A lysine stands out on one strand of the target, pyrimidine/purine nucleoside phosphorylase from Yersiniaceae, with a tryptophan and a patch of hydrophobic side chains nearby. The binder facing it is a nanobody (VHH).

Target sequence: MLKVNEYFAGKVKSIGFDSSSIGLTSVGVMEEGEYTFSSAQPEEMTVITGALKVLLPGAPDWQVFMPSEKFFVPGHSEFNLLYAVI

Starting nanobody: QVQLQESGGGSVQAGGSLTLSCAASGYTFRLDIMGWFRQAPGKENEGVAAINTVTDRTTYADSVKGRFTISRDNAKDTVYLRMNSLKPEDTAIYYCASVYLDDSKRKLHYYWGQGTQVTVSS

Folding the sequences together gives this model.
Amino acid sequence: MLKVNEYFAGKVKSIGFDSSSIGLTSVGVMEEGEYTFSSAQPEEMTVITGALKVLLPGAPDWQVFMPSEKFFVPGHSEFNLLYAVI
Amino acid sequence: QVQLQESGGGSVQAGGSLTLSCAASGYTFRLDIMGWFRQAPGKENEGVAAINTVTDRTTYADSVKGRFTISRDNAKDTVYLRMNSLKPEDTAIYYCASVYLDDSKRKLHYYWGQGTQVTVSS
Repeated sequence: MLKVNEYFAGKVKSIGFDSSSIGLTSVGVMEEGEYTFSSAQPEEMTVITGALKVLLPGAPDWQVFMPSEKFFVPGHSEFNLLYAVI
Repeated sequence: QVQLQESGGGSVQAGGSLTLSCAASGYTFRLDIMGWFRQAPGKENEGVAAINTVTDRTTYADSVKGRFTISRDNAKDTVYLRMNSLKPEDTAIYYCASVYLDDSKRKLHYYWGQGTQVTVSS
């Protein structure tokens, strides 16, 4: 079953689903800008387009991720990010 | 003030090669991403290639994958676009571009050069 979510007054939208190959997952889109995200479950995030500069929980500094790059977010956490179209 | 200056444009026959350079100056912070856009007459801007200035990770438009290579000189604030197997469709003004993701002010800053012409004859 597809599950549609909206965040940040519609600036971030996602569609969640259960994939037989990778389990629970979602695909999201967001406007350029800055955000503070939270996650209840451990997640692996993959950048498809644009670039994310992210301050991960416990990280000493911000990191920039390019398309096809992945990063892990622990459960029960918050993290800050900047998203740019490139 | 951030300045991006392109060079290396010119005319070449189809199948030829050119290398563009972009020198960056006028800043005290690290630009996060540098890259190239192009605009052909009567067409919209098209992103061509981009590079992460810390990791050197790259991304390319599908139209140039396998033909173009973006790289960076660690000792210089310079980004290169090596263009091989050029086609007439690659004819455009090529712009160097960069992004500074300002985490302290939570702002995005985009910078552009003035452009350099690349012309590919059939």

All structures and binding effects here are inferred by computation, not observed in experiments. Numbering is sequential along each chain, with no antibody scheme applied. The lysine is target K53. Substitutions are always in the binder, and each variant is built on and compared with the template, the best design so far.

## Variant 1: position 101

The substitution is L to P at position 101, in CDR3. The leucine rests on target K53 and L82, and its backbone hydrogen-bonds to K53. The variant ranks far lower, and no reliable binding mode emerges. Proline probably restricts the loop's backbone while offering less side chain to pack.

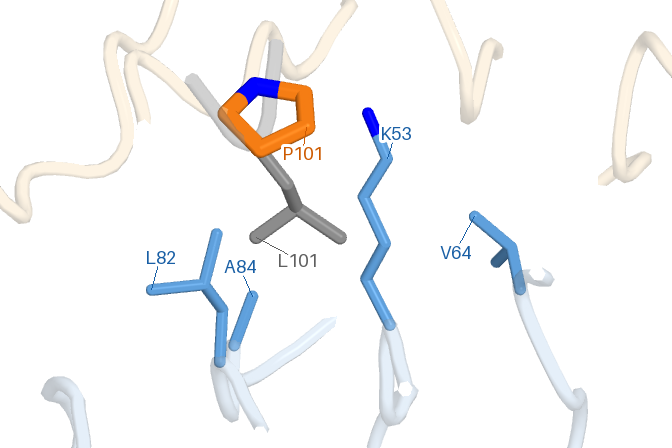
L to P at position 101, overlaid on the template's pose, with the old side chain gray, the new one orange and target K53, V64, L82 and A84 blue. Only one of the repeated predictions is pictured each time, with dashes for its possible hydrogen bonds; only those that persist from model to model count as bonds in the text.

## Variant 2: position 59

In CDR2, T to V at position 59 replaces a threonine lying against target P67. This is predicted to be harmless but no help, so the template stands. Valine, similar in shape, keeps P67 and also touches target M66.

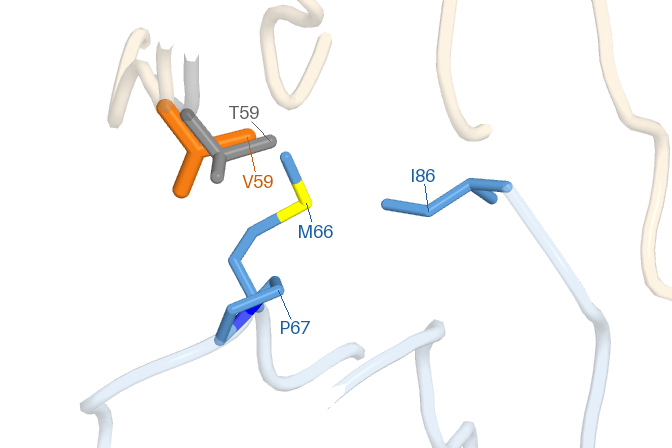
T to V at position 59, with target M66, P67 and I86.

## Variant 3: position 108

L to Y at position 108 alters a CDR3 leucine that contacts target E32, G33, L82 and A84. The substitution is expected to reduce affinity sharply and is discarded. The complex cannot be modelled with confidence; a long, rigid ring may not fit where leucine does.

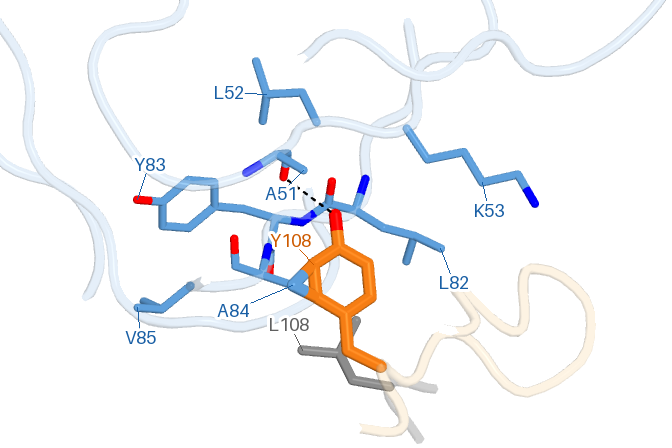
L to Y at position 108, with target residues including L82, Y83, A84 and V85.

## Variant 4: position 103

Next is D to T at position 103, in CDR3. The aspartate lies against target K53 and W62, forming a salt bridge with the first and a hydrogen bond with the second. The variant ranks higher and becomes the template. Threonine loses both polar bonds but still packs against both residues. Binder D32 already pairs with K53, so a second carboxylate may not repay the cost of shedding its water.

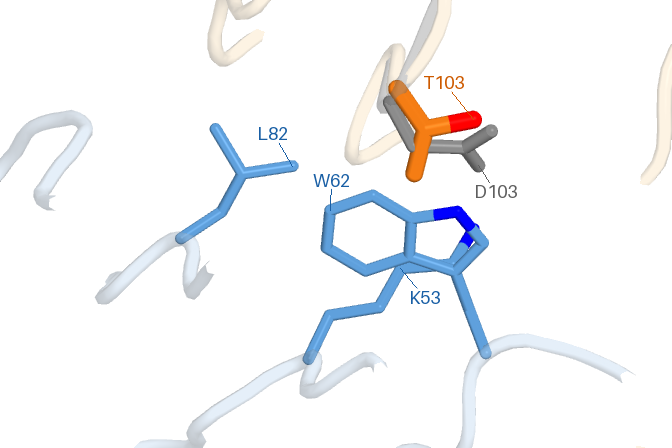
D to T at position 103, with target K53, W62 and L82.

## Variant 5: positions 103 and 110

T to I at position 103 comes with Y to K at position 110, both in CDR3. The threonine touches target K53 and W62; the tyrosine leans on target E32 and hydrogen-bonds to it and to the V85 backbone. Together they are computed to be strongly unfavorable, leaving the template in place. No dependable pose results. Isoleucine may be too bulky, or lysine may fail to replace the tyrosine's bonds, but the effects cannot be separated.

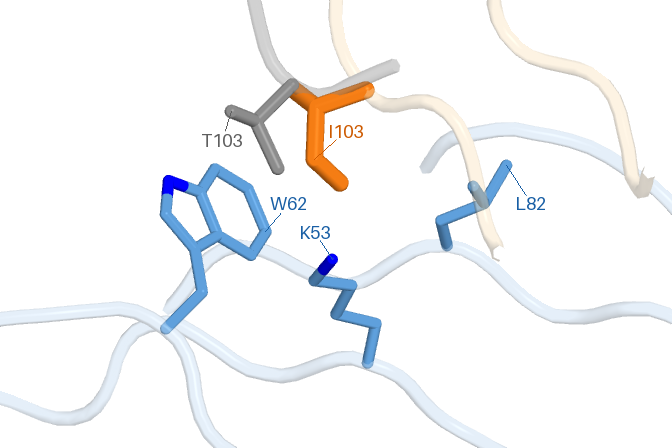
T to I at position 103, with target K53, W62 and L82.

## Variant 6: positions 101 and 108

This variant combines L to F at position 101 with L to V at position 108. The first leucine meets target K53 and L82, with a backbone hydrogen bond to K53; the second meets E32, G33, L82 and A84. The pair is expected to enhance affinity, and both substitutions enter the template.

F101 lacks the backbone bond but spreads over target A51, K53, V64, L82, Y83 and A84. V108 touches only A84, and binder I33 loses target I86. The ring plausibly covers this largely hydrophobic strand surface better while valine makes room, though neither is tested alone.

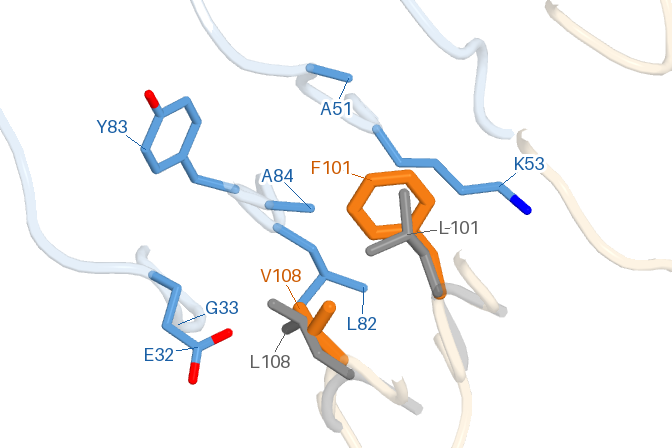
L to F at position 101 and L to V at position 108, with target residues including A51, K53, L82 and A84.

## Variant 7: position 107

K to E at position 107 reverses the charge of a CDR3 residue that only grazes target L82. The ranking hardly moves, and the template is kept. Glutamate is just as peripheral, which probably explains the indifference.

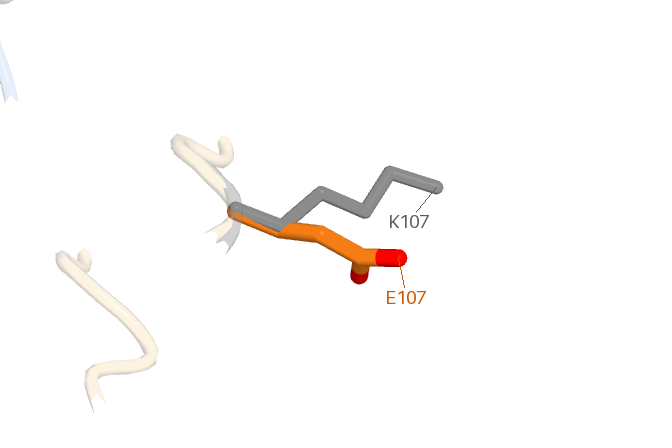
K to E at position 107, with no target residue near enough to draw.

## Variant 8: position 105

K to R at position 105 changes a CDR3 lysine with no persistent target contact. The computed effect is neutral, so lysine stays. Arginine keeps the charge and likewise finds no lasting partner.

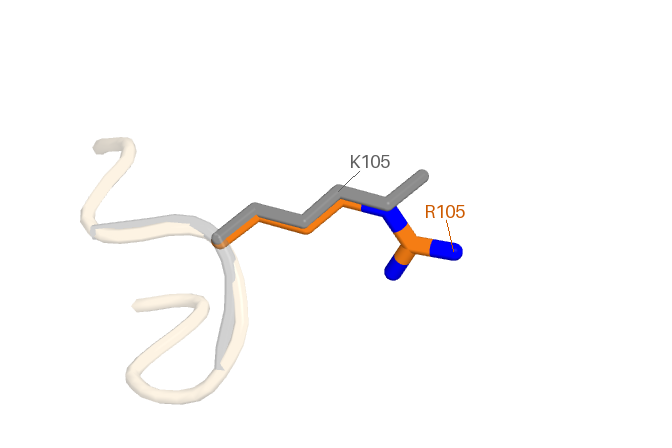
K to R at position 105, with no target residue within drawing range.

## Variant 9: positions 101 and 110

F to I at position 101 accompanies Y to W at position 110. The phenylalanine covers the patch around target L82, while the tyrosine touches target E32 and A84 and hydrogen-bonds to E32 and the V85 backbone. The combination is predicted to be very harmful and is dropped. No trustworthy pose is found. Isoleucine lacks the flat ring and tryptophan is bulkier and lacks the hydroxyl, so either could be responsible.

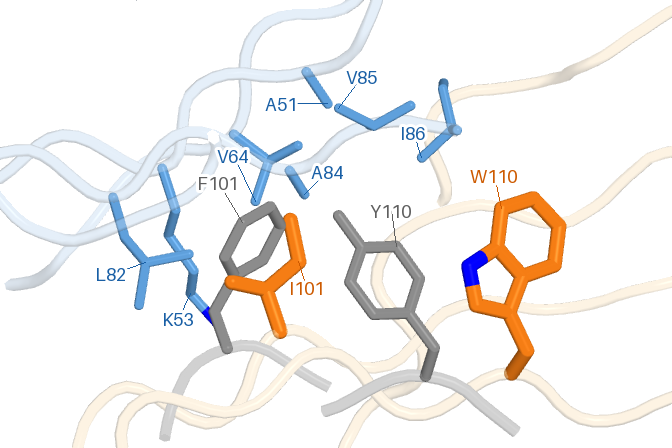
F to I at position 101 and Y to W at position 110, with target residues including K53, L82, A84 and V85.

## Variant 10: position 59

T to N at position 59 again replaces the threonine beside target P67. The variant ranks level with the template, which is retained. Asparagine keeps the P67 contact. Elsewhere, binder F37 and V99 reach target I86, while binder R57 loses E69 and R106 stops packing against N80. Position 59 appears to accept polar and nonpolar side chains alike.

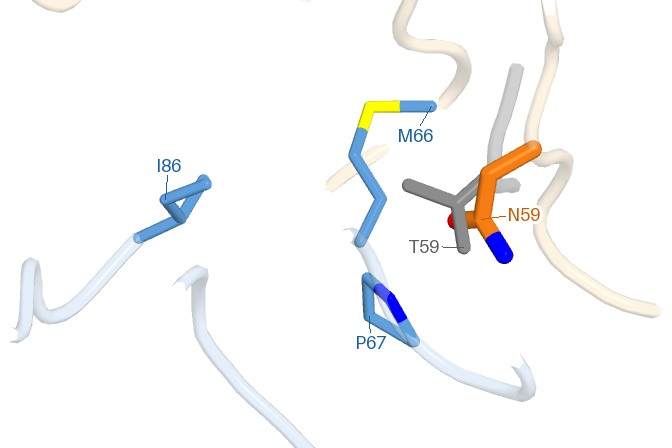
T to N at position 59, with target M66, P67 and I86.

## Variant 11: positions 32 and 101

D to S at position 32, in CDR1, is paired with F to D at position 101. The aspartate touches target V64 and K53, forming a salt bridge with the lysine; the phenylalanine spans the hydrophobic patch. Predicted affinity falls steeply, and neither is adopted. The binder's placement becomes uncertain. Putting a charge on that patch is a likely cause, although the loss of D32 may contribute.

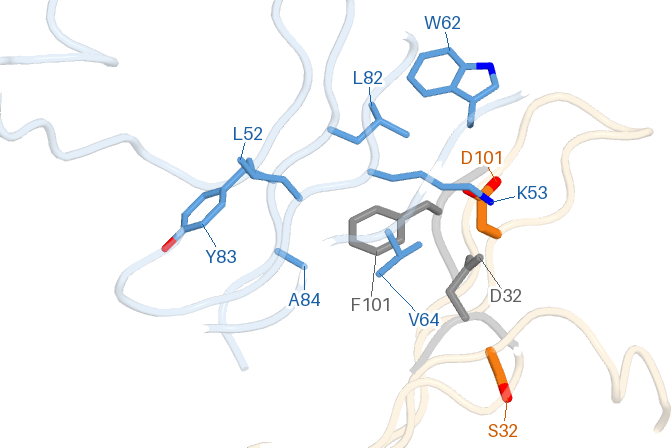
D to S at position 32 and F to D at position 101, overlaid on the template's pose, with target residues including K53, V64 and L82.

## Variant 12: positions 33 and 101

Here I to F at position 33, in CDR1, joins F to L at position 101. The isoleucine sits on target V64 and M66, and the phenylalanine on the patch around L82. This variant ranks far below the template and is set aside.

F33 adds target A51 and I86. L101 regains its backbone bond but packs only against K53 and L82, and binder N52 loses its hydrogen bond to the target V64 backbone. A ring at 33 apparently cannot stand in for one at 101, and may itself disturb CDR2.

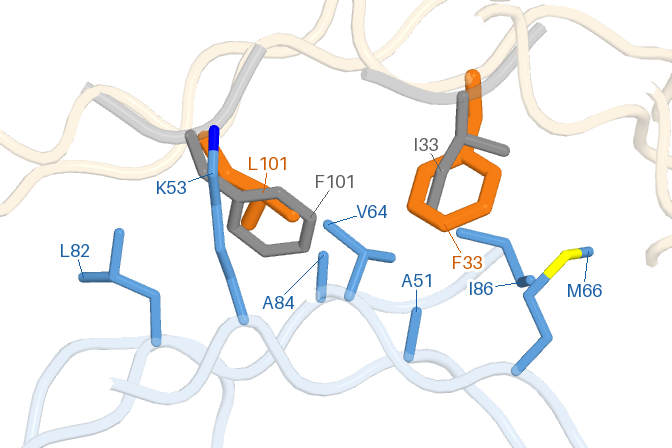
I to F at position 33 and F to L at position 101, with target residues including A51, K53, V64, M66 and L82.

## Variant 13: positions 59 and 110

T to I at position 59 is made with Y to F at position 110. The threonine touches target P67; the tyrosine contacts target E32 and A84, hydrogen-bonding to E32 and the V85 backbone. The computation finds the pair highly unfavorable, so the template holds.

I59 touches M66 and P67, as valine does. F110 keeps only A84, losing both hydrogen bonds, and binder R106 no longer packs against target N80. Given the tolerance at 59, the missing hydroxyl is the likelier cause, though it is not isolated.

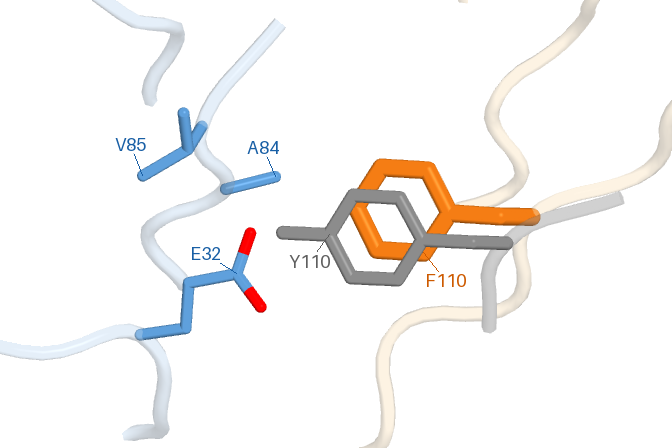
Y to F at position 110, with target E32, A84 and V85.

## Variant 14: positions 33 and 59

I to P at position 33 and T to R at position 59 replace residues lying on target V64 and M66, and on P67, respectively. Little change in affinity is expected, and neither is carried forward.

P33 touches target A51 and M66, and R59 adds a hydrogen bond to the P67 backbone. Binder F37 and V99 gain target I86, and F101 gains L52, but binder D32 loses K53, salt bridge included, and R57 loses E69. Gains and losses may cancel.

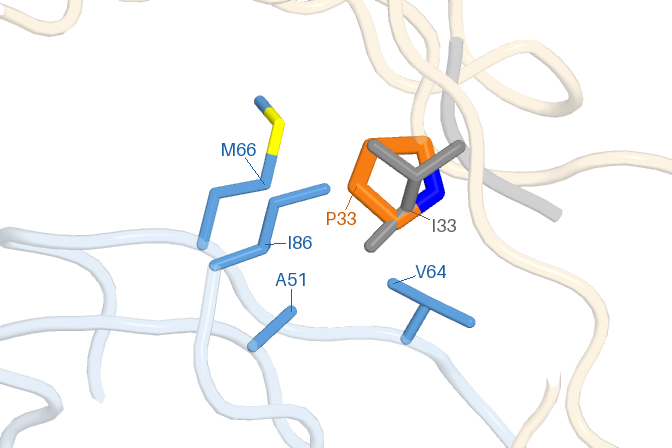
I to P at position 33, with target A51, V64, M66 and I86.

## Variant 15: position 57

R to S at position 57 shortens a CDR2 arginine that forms a salt bridge with target E69. The substitution is predicted to be harmless, without displacing the template. Serine hydrogen-bonds to E69 instead, and binder F37 touches target I86. The charge pair seems dispensable.

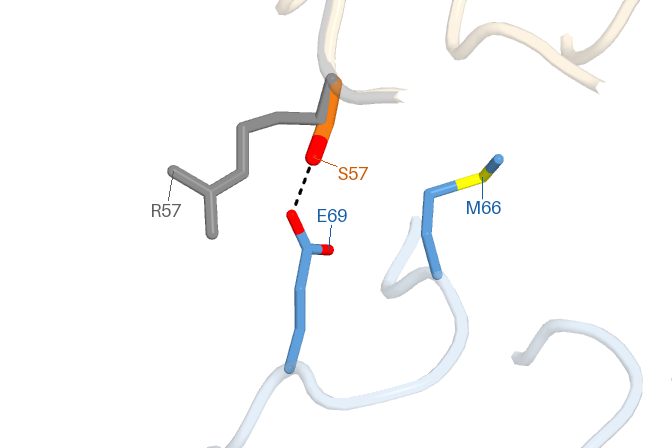
R to S at position 57, with target M66 and E69.

## Variant 16: position 110

Y to R at position 110 replaces the tyrosine that touches target E32 and A84 and hydrogen-bonds to E32 and the V85 backbone. The substitution is predicted to be helpful, giving a new template.

Arginine forms a salt bridge with E32 and keeps the V85 bond. Binder I33 and F37 gain target I86, R57 gains M66, and V108 loses A84. The guanidinium group probably suits this spot because it can serve both partners while complementing the glutamate's charge, something lysine's single amino group may do less well.

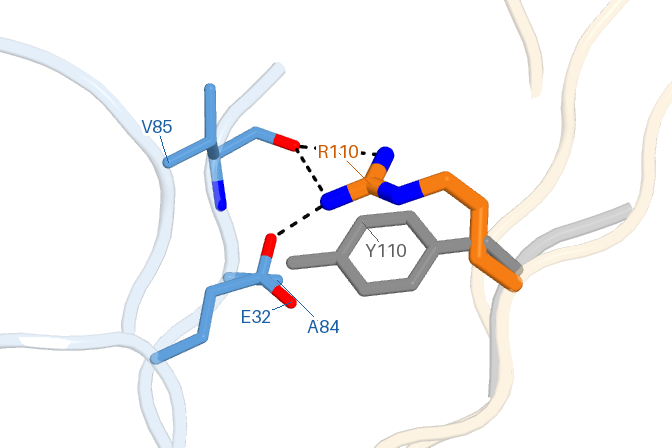
Y to R at position 110, with target E32, A84 and V85.

## The resulting design

Variant 16 is the best overall, carrying F101, T103, V108 and R110. It ranks far higher than the starting nanobody, and its interface is predicted with confidence.

Final nanobody: QVQLQESGGGSVQAGGSLTLSCAASGYTFRLDIMGWFRQAPGKENEGVAAINTVTDRTTYADSVKGRFTISRDNAKDTVYLRMNSLKPEDTAIYYCASVYFDTSKRKVHRYWGQGTQVTVSS

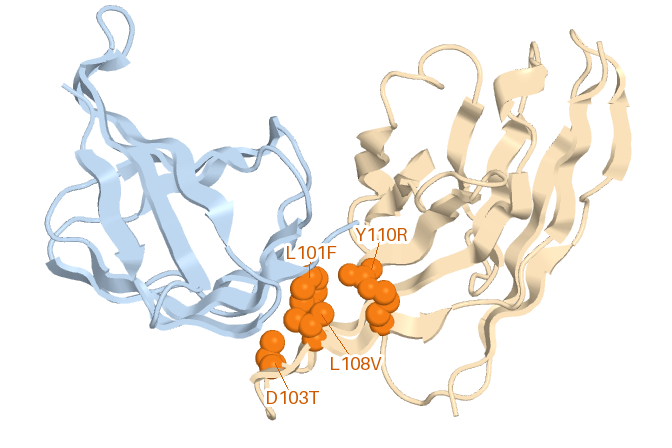
The whole final complex, target pale blue and binder pale orange, with side chains that differ from the start as orange spheres.

## What this target wants

The predictions favor an interface led by CDR3: an aromatic ring at 101 over target A51, V64, L82 and A84, paired with a compact valine at 108; a small, neutral threonine at 103 against K53 and W62; and a hydrogen-bond donor at 110, preferably arginine, reaching E32 and the V85 backbone.

Binder R106 adds a salt bridge to target E34 and hydrogen bonds to T36, N80 and the Y35 backbone, though it is never varied. In CDR1, D32 pairs with target K53 and I33 covers V64, M66 and I86. Positions 57, 59, 105 and 107 tolerate the substitutions tried singly, without predicted gain.

The predictions argue against proline at 101 and tyrosine at 108. Less certainly, because these come only in pairs, they disfavor giving up the ring at 101, isoleucine at 103, phenylalanine at 33, and phenylalanine, tryptophan or lysine at 110.